# Fitting a nanobody to an Enterobacteriaceae prophage protein

How do you cover a greasy surface without burying the charges beside it? That is the problem posed by this prophage protein from Enterobacteriaceae, where hydrophobic strand residues sit among acidic side chains and loops. Our binder is a 115-residue nanobody. Every structure and outcome here comes from computation, not measurement.

Target sequence: MMSTPFYKVRQLASSSGWQLRFEGRSDWLPIAAWANVEMCIDGDTVEIIIPCVASRDGCIEPTDMAAEIREVKHEQ

Starting nanobody: QVQLQESGGGLVQAGGSLRLSCAVSGITSTSDWRYWYRQAPGKQRELVAIIPWGRFPGYADSAKGRFTISRDNTKNTVYLQMDNLKPEDTAVYYCNAEDRGQSYWGQGTQVTVSS

A model of the two together, with the target as the first chain:
Amino acid sequence: MMSTPFYKVRQLASSSGWQLRFEGRSDWLPIAAWANVEMCIDGDTVEIIIPCVASRDGCIEPTDMAAEIREVKHEQ
Amino acid sequence: QVQLQESGGGLVQAGGSLRLSCAVSGITSTSDWRYWYRQAPGKQRELVAIIPWGRFPGYADSAKGRFTISRDNTKNTVYLQMDNLKPEDTAVYYCNAEDRGQSYWGQGTQVTVSS
Repeated sequence: MMSTPFYKVRQLASSSGWQLRFEGRSDWLPIAAWANVEMCIDGDTVEIIIPCVASRDGCIEPTDMAAEIREVKHEQ
Repeated sequence: QVQLQESGGGLVQAGGSLRLSCAVSGITSTSDWRYWYRQAPGKQRELVAIIPWGRFPGYADSAKGRFTISRDNTKNTVYLQMDNLKPEDTAVYYCNAEDRGQSYWGQGTQVTVSS
């Protein structure tokens, strides 16, 4: 089901140790926060958690477009 | 070719439980979003549950507290555990996957809850 997402952000939580990658890209970006959002899909409303990335302007923006997400362990 | 096959529907008494399964083939990515919808006769299809990236379930109000969506990536299978079923849950339940801008539907499985 394809729809234009409409986000009403209810809560943000900071994130550490998580990354996402967009479809068709090889680079991994840090997930800066987790957004608890209210999303409307075909007239039905759900509450879900989606990742946020830092934009070029320094804003933190939720995205539902990630192809993959992963947890990154610390290494030396 | 992407194929979705629902199973686990049937007849159950009110207050009972069912577990629906949706086996998926032809999608090898974990990036896709998985959905359960239902449609009762004469009604519009409605969203029941969603599980983005197999990780963060969401529920419509009608399902909260009673239904649980989950995904087993080793079997590429999505489940809907339905507890405390009510007659108004009677419907055909469809699983749906979106992958790279394409939407795929199963044939549906009937759930009937008797009073």

Numbering runs sequentially along each chain, with no antibody scheme. Target residues are always labelled as such, and all others are the binder's. Each mutant is built from, and compared with, the best design so far: the incumbent.

## Y35L/W53F/S103A

Q: Is predicted binding enhanced by Y35L/W53F/S103A?

A: No, diminished, and the model cannot place the mutant reliably. W53 in CDR2 had covered target I50, P51, D64, A66 and I69 and hydrogen-bonded to the target A66 backbone, which phenylalanine cannot do. Y35 and S103 had little or no contact, so W53F is the suspect, though unproven.

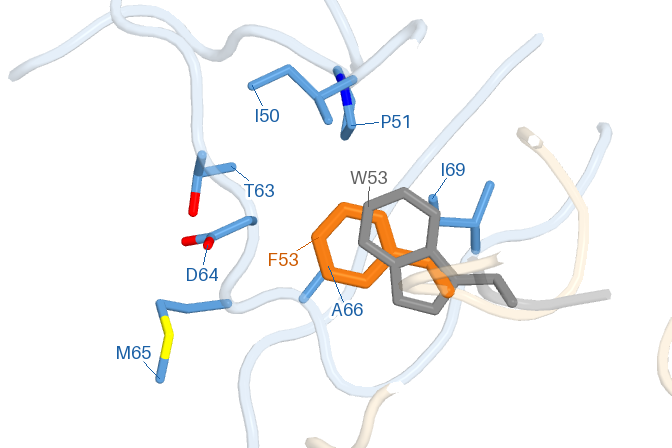
W53F near target P51, D64 and A66, with the old side chain gray, the new orange and the target blue. These views use one predicted model apiece and draw its polar contacts as dashes; the discussion ignores those that don't recur across predictions.

## I50L/F56I/E98F

Q: What's the predicted outcome of I50L/F56I/E98F?

A: A reduction, with no dependable pose. The ring of F56 in CDR2 had met target W34, I49 and I69, and isoleucine may cover them poorly. But I50 and E98, which touched target M2, change too.

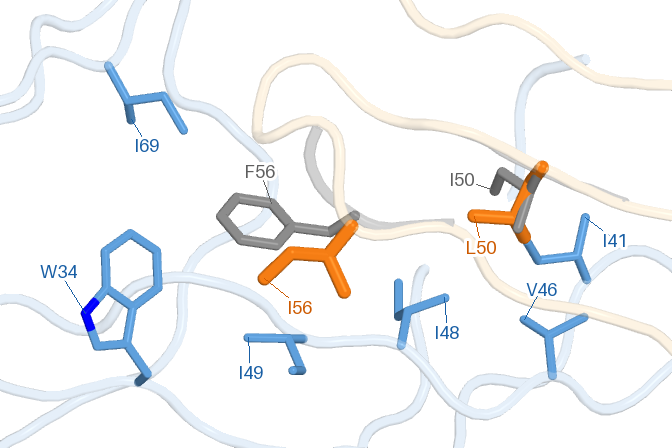
F56I and I50L laid onto the earlier pose, near target W34, V46 and I69.

## T30K/W33M/P57R

Q: How would you characterise the modelled effect of T30K/W33M/P57R?

A: Impaired binding, and an uncertain pose. W33 in CDR1 had lain against target M39, I48 and D64, while T30 and P57 only grazed the target. Losing the broad indole may be the cost.

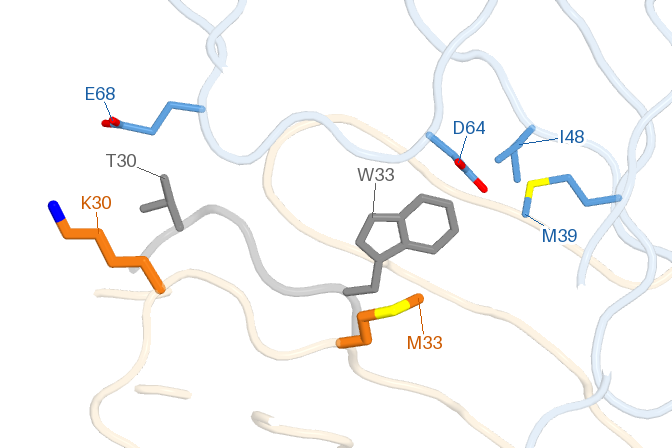
W33M and T30K near target M39, I48 and E68.

## P52I

Q: Is P52I likely to strengthen predicted binding?

A: Yes, likely. In CDR2, isoleucine rests against target I48, which proline only brushed, and the pose shifts. F56 gains target I48 and P51, W33 loses target I48, and W53 leaves target P51 and moves its hydrogen bond from the target's A66 backbone to its D64 backbone. Better hydrophobic filling plausibly explains the gain. This becomes the incumbent.

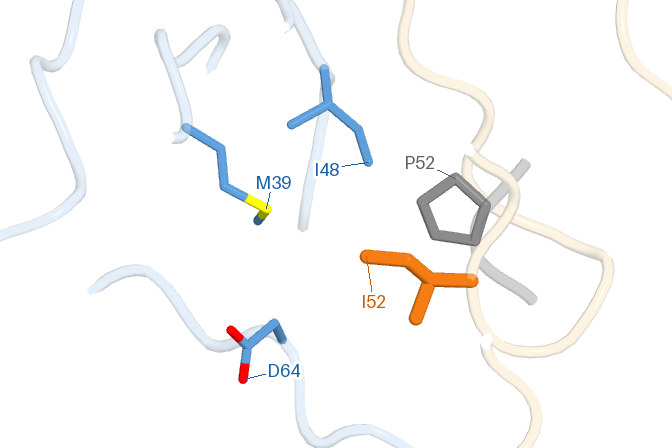
P52I near target M39, I48 and D64.

## R55Q/F56H

Q: Does R55Q/F56H enhance predicted binding?

A: No, it is greatly diminished, with no trustworthy pose. R55 had touched target I69, and F56 had covered target W34, I48, I50, P51 and I69. Polar histidine probably suits that greasy patch badly, although the lost charge at 55 may matter too.

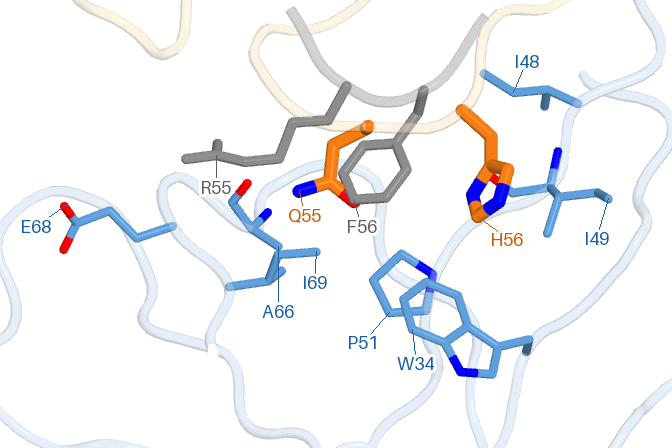
F56H and R55Q laid onto the earlier pose, near target W34, P51 and I69.

## I50R

Q: What outcome is predicted for I50R?

A: A large reduction, and the model settles on no pose. I50 in CDR2 had leaned on target V46. A long, charged side chain probably fits poorly in this hydrophobic space.

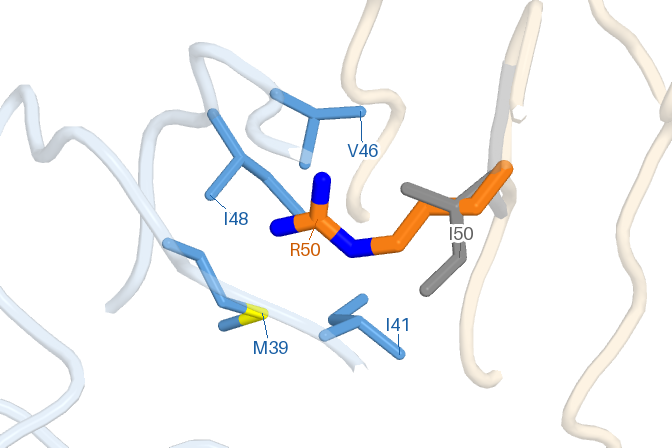
I50R laid onto the earlier pose, near target I41, V46 and I48.

## W53F

Q: How does W53F fare by itself in the model?

A: Binding is impaired. Phenylalanine keeps target A66 and gains target I69, but loses target E23 and A67 and the hydrogen bond to the target D64 backbone. The missing hydrogen-bond donor may be what hurts.

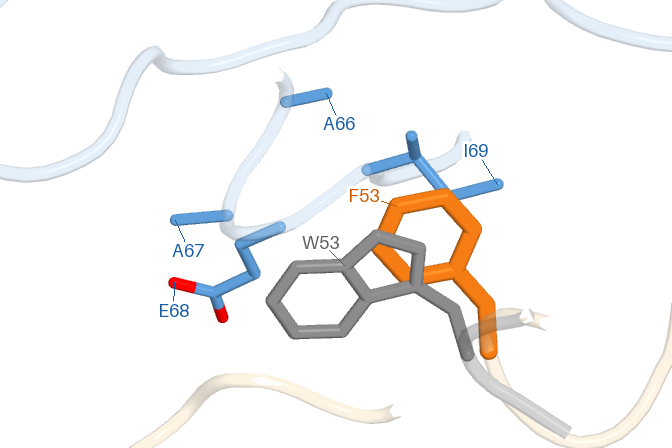
W53F near target A66, A67 and I69, with the old binder laid onto the new pose.

## I52M/G58Y/Y59N

Q: Is I52M/G58Y/Y59N expected to strengthen binding?

A: No, it probably weakens it severely, and no reliable pose emerges. I52 had met target I48, G58 had skimmed target V46 to I48, and Y59 had paired backbone to backbone with target E47. Tyrosine at 58 could crowd that pairing, but the three CDR2 replacements are inseparable here.

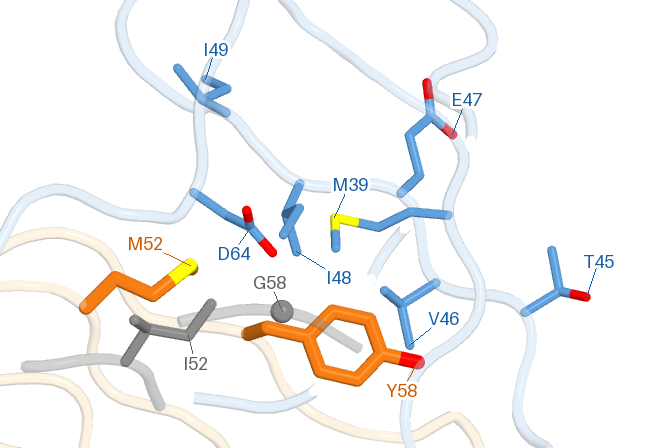
G58Y and I52M near target V46, E47 and I48.

## W53N/R55K/D99Y

Q: Is predicted binding enhanced by W53N/R55K/D99Y?

A: Yes, enhanced. N53 gives up tryptophan's packing but hydrogen-bonds to the target A66 backbone, suggesting that a donor matters more than bulk here. K55 leaves target I69 for target A67 and E68, forming a salt bridge with the latter. Position 99 has no lasting contact before or after. None earns individual credit, and all three enter the incumbent.

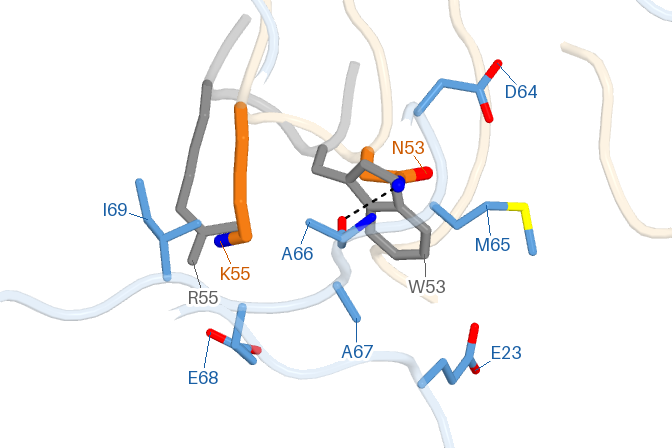
W53N and R55K near target A66, A67 and E68.

## I50F

Q: What's the computed outcome of I50F?

A: A large reduction, without a credible pose. Phenylalanine is hydrophobic, yet fails beside target V46 as arginine did. Both are larger than isoleucine, so limited room is a reasonable inference.

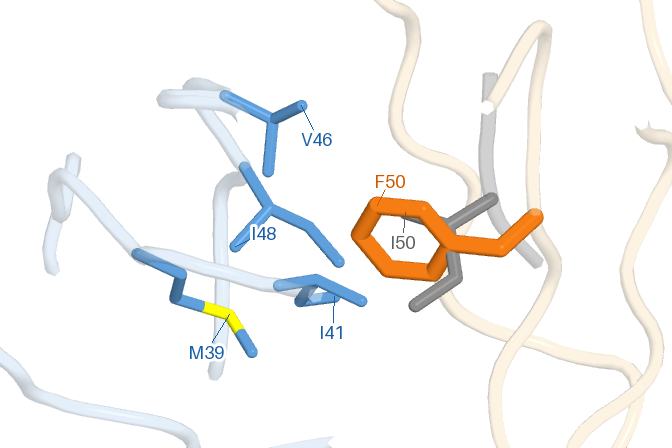
I50F near target I41, V46 and I48.

## F56L/Y59F/E98N

Q: How would you describe the predicted effect of F56L/Y59F/E98N?

A: Impaired binding. L56 touches only target I50 and I69, giving up target W34, I48, P51 and A66. N98 loses target M2, and the K55 salt bridge disappears, while F59 keeps its backbone bond. Reduced coverage at 56 is a plausible contributor.

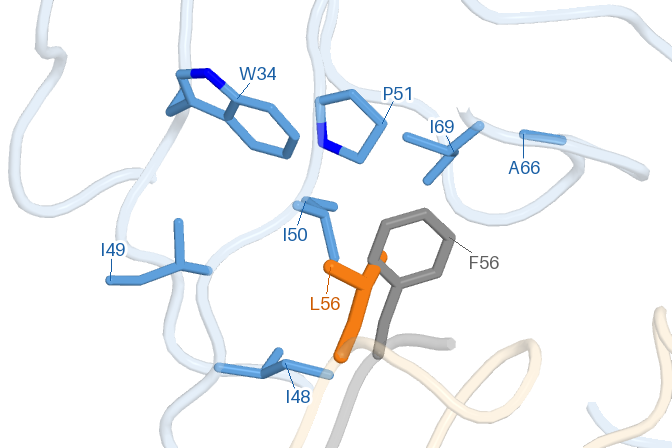
F56L near target W34, I50, P51 and I69.

## W33Y/I52M

Q: Is W33Y/I52M likely to strengthen modelled binding?

A: No, it probably weakens it greatly. Y33 hydrogen-bonds to target D64 but loses tryptophan's packing against target P5 and M39. M52 keeps isoleucine's partners. Nearby, the N53 hydrogen bond, the K55 salt bridge and F56's contact with target W34 vanish. New contacts from K55 and F56 apparently fail to compensate.

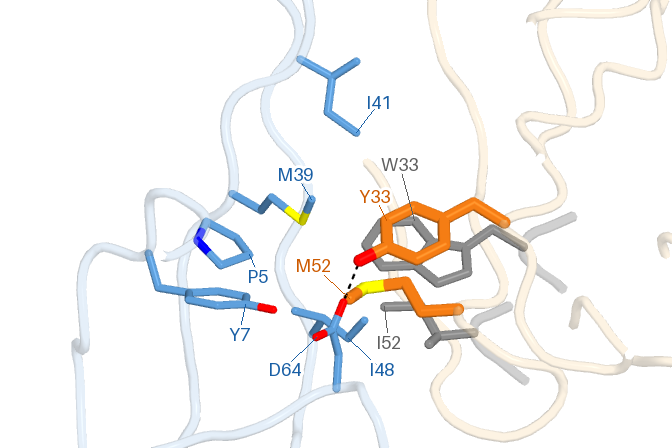
I52M and W33Y near target P5, M39, I48 and D64.

## S31L/Y35R

Q: Does S31L/Y35R enhance predicted binding?

A: Yes. In CDR1, L31 trades serine's hydrogen bond to target E23 for packing against target E23 and A67. R35 hydrogen-bonds to target S3, where tyrosine had hardly reached the target. W33 also gains target S3, and E98 bonds to its side chain and backbone. This grip on the target's N-terminus may outweigh losing the K55 salt bridge and L47's contact with target I41. The pair joins the incumbent.

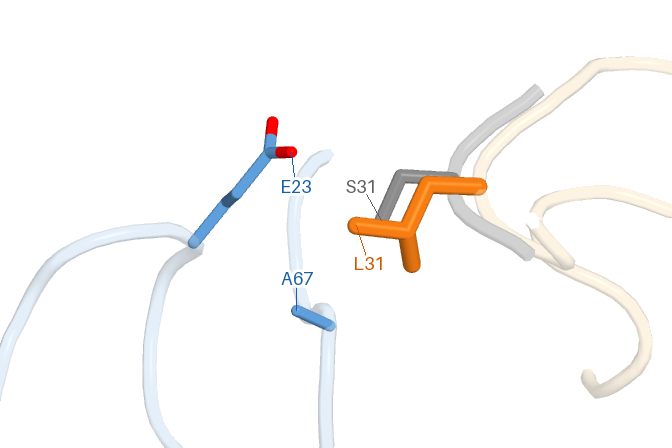
S31L near target E23 and A67.

## G58N

Q: What outcome is expected of G58N?

A: A large reduction, with no convincing pose. Glycine makes only slight contact with target V46 to I48, but it adjoins the backbone pairing at 59. There may be no room for a side chain, or the backbone may need glycine's flexibility.

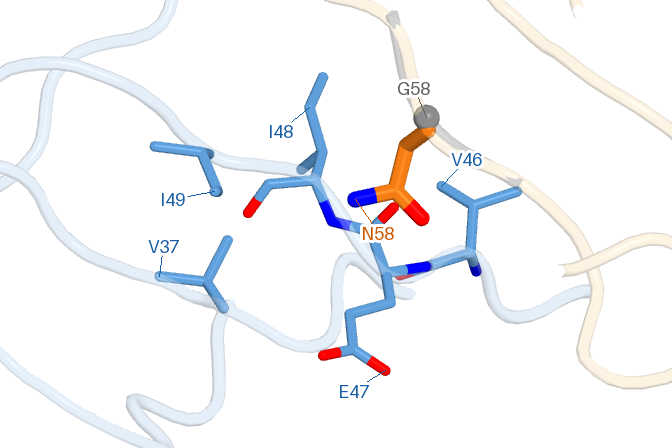
G58N laid onto the earlier pose, near target V46, E47 and I48.

## L31I/P57I

Q: How would you characterise the computed effect of L31I/P57I?

A: Essentially unchanged binding. I31 keeps target E23 and A67, and I57 stays as peripheral as proline. R35 loses its hydrogen bond to target S3 at little apparent cost. The incumbent stays.

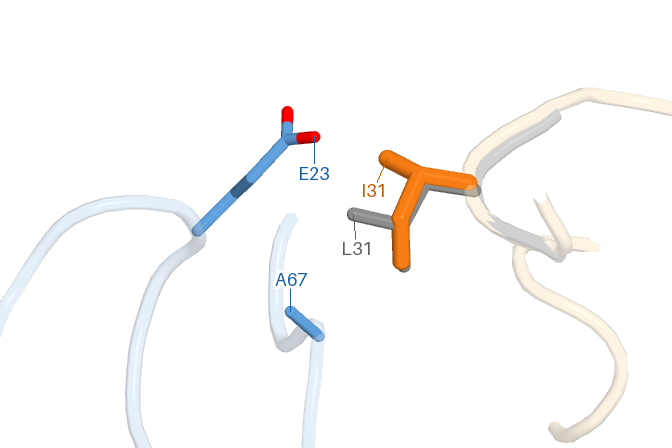
L31I near target E23 and A67.

## Y59F

Q: Is Y59F likely to strengthen predicted binding?

A: No, it is probably neutral, and the incumbent stays. The bond to target E47 runs between backbones and survives, so the hydroxyl seems dispensable. That points to F56L or E98N in the earlier triple mutant.

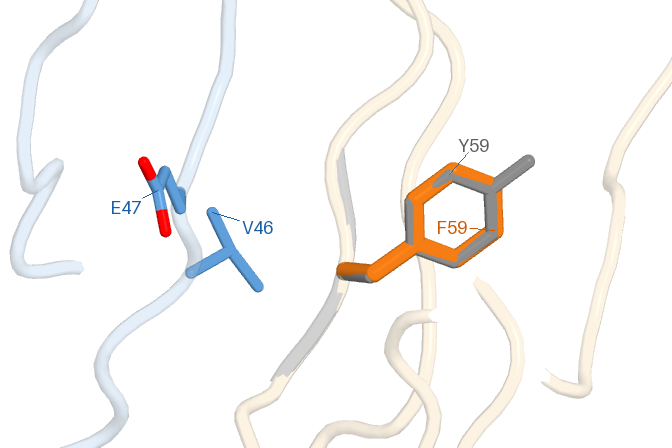
Y59F near target V46 and E47.

## F56I/E98Q/G101L

Q: Is predicted binding enhanced by F56I/E98Q/G101L?

A: No, sharply diminished. I56 retains only target I48 and I69. In CDR3, Q98 keeps target M2 but loses the bonds to target S3, and L101 makes no steady contact. W33 and R35 also release target S3. Two regions suffer together, so blame cannot be divided.

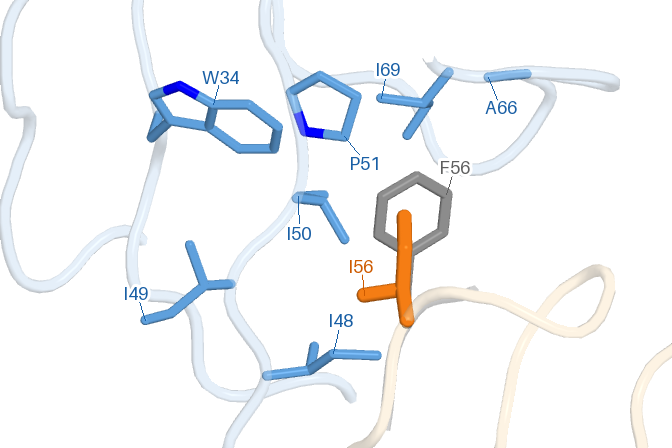
F56I near target W34, I48, P51 and I69.

## What this target wants

The best design carries S31L/Y35R/P52I/W53N/R55K/D99Y. It is predicted to bind far better than the start, with moderate confidence in its interface.

Final nanobody: QVQLQESGGGLVQAGGSLRLSCAVSGITSTLDWRRWYRQAPGKQRELVAIIINGKFPGYADSAKGRFTISRDNTKNTVYLQMDNLKPEDTAVYYCNAEYRGQSYWGQGTQVTVSS

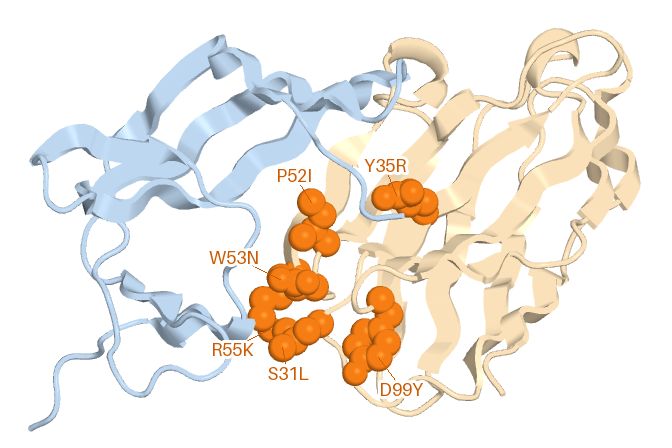
The final complex, target pale blue and binder pale orange, with changed side chains as orange spheres.

The predictions favor a hydrophobic centre built from CDR2: I52 against target M39 and I48, I50 against target V46, and F56 across target W34, I48, I50, P51 and I69. They also favor keeping W33 by target P5 and D64. Every mutant altering 33 or 56 does worse, though always with other replacements present.

Around that centre, they favor a hydrogen-bond donor at 53 for the target's backbone, leucine or isoleucine at 31, and E98 with R35 facing target S3. K55 lies against target E68, without needing a salt bridge. Tyrosine or phenylalanine serves at 59, whose backbone pairs with target E47. The framework contributes L47 at target D44 and V46, and a salt bridge from K64 to target E47, though D61 puts a like charge nearby.

The predictions argue against enlarging I50, adding a side chain at G58, placing phenylalanine at 53, or giving up the aromatic bulk of W33 and F56.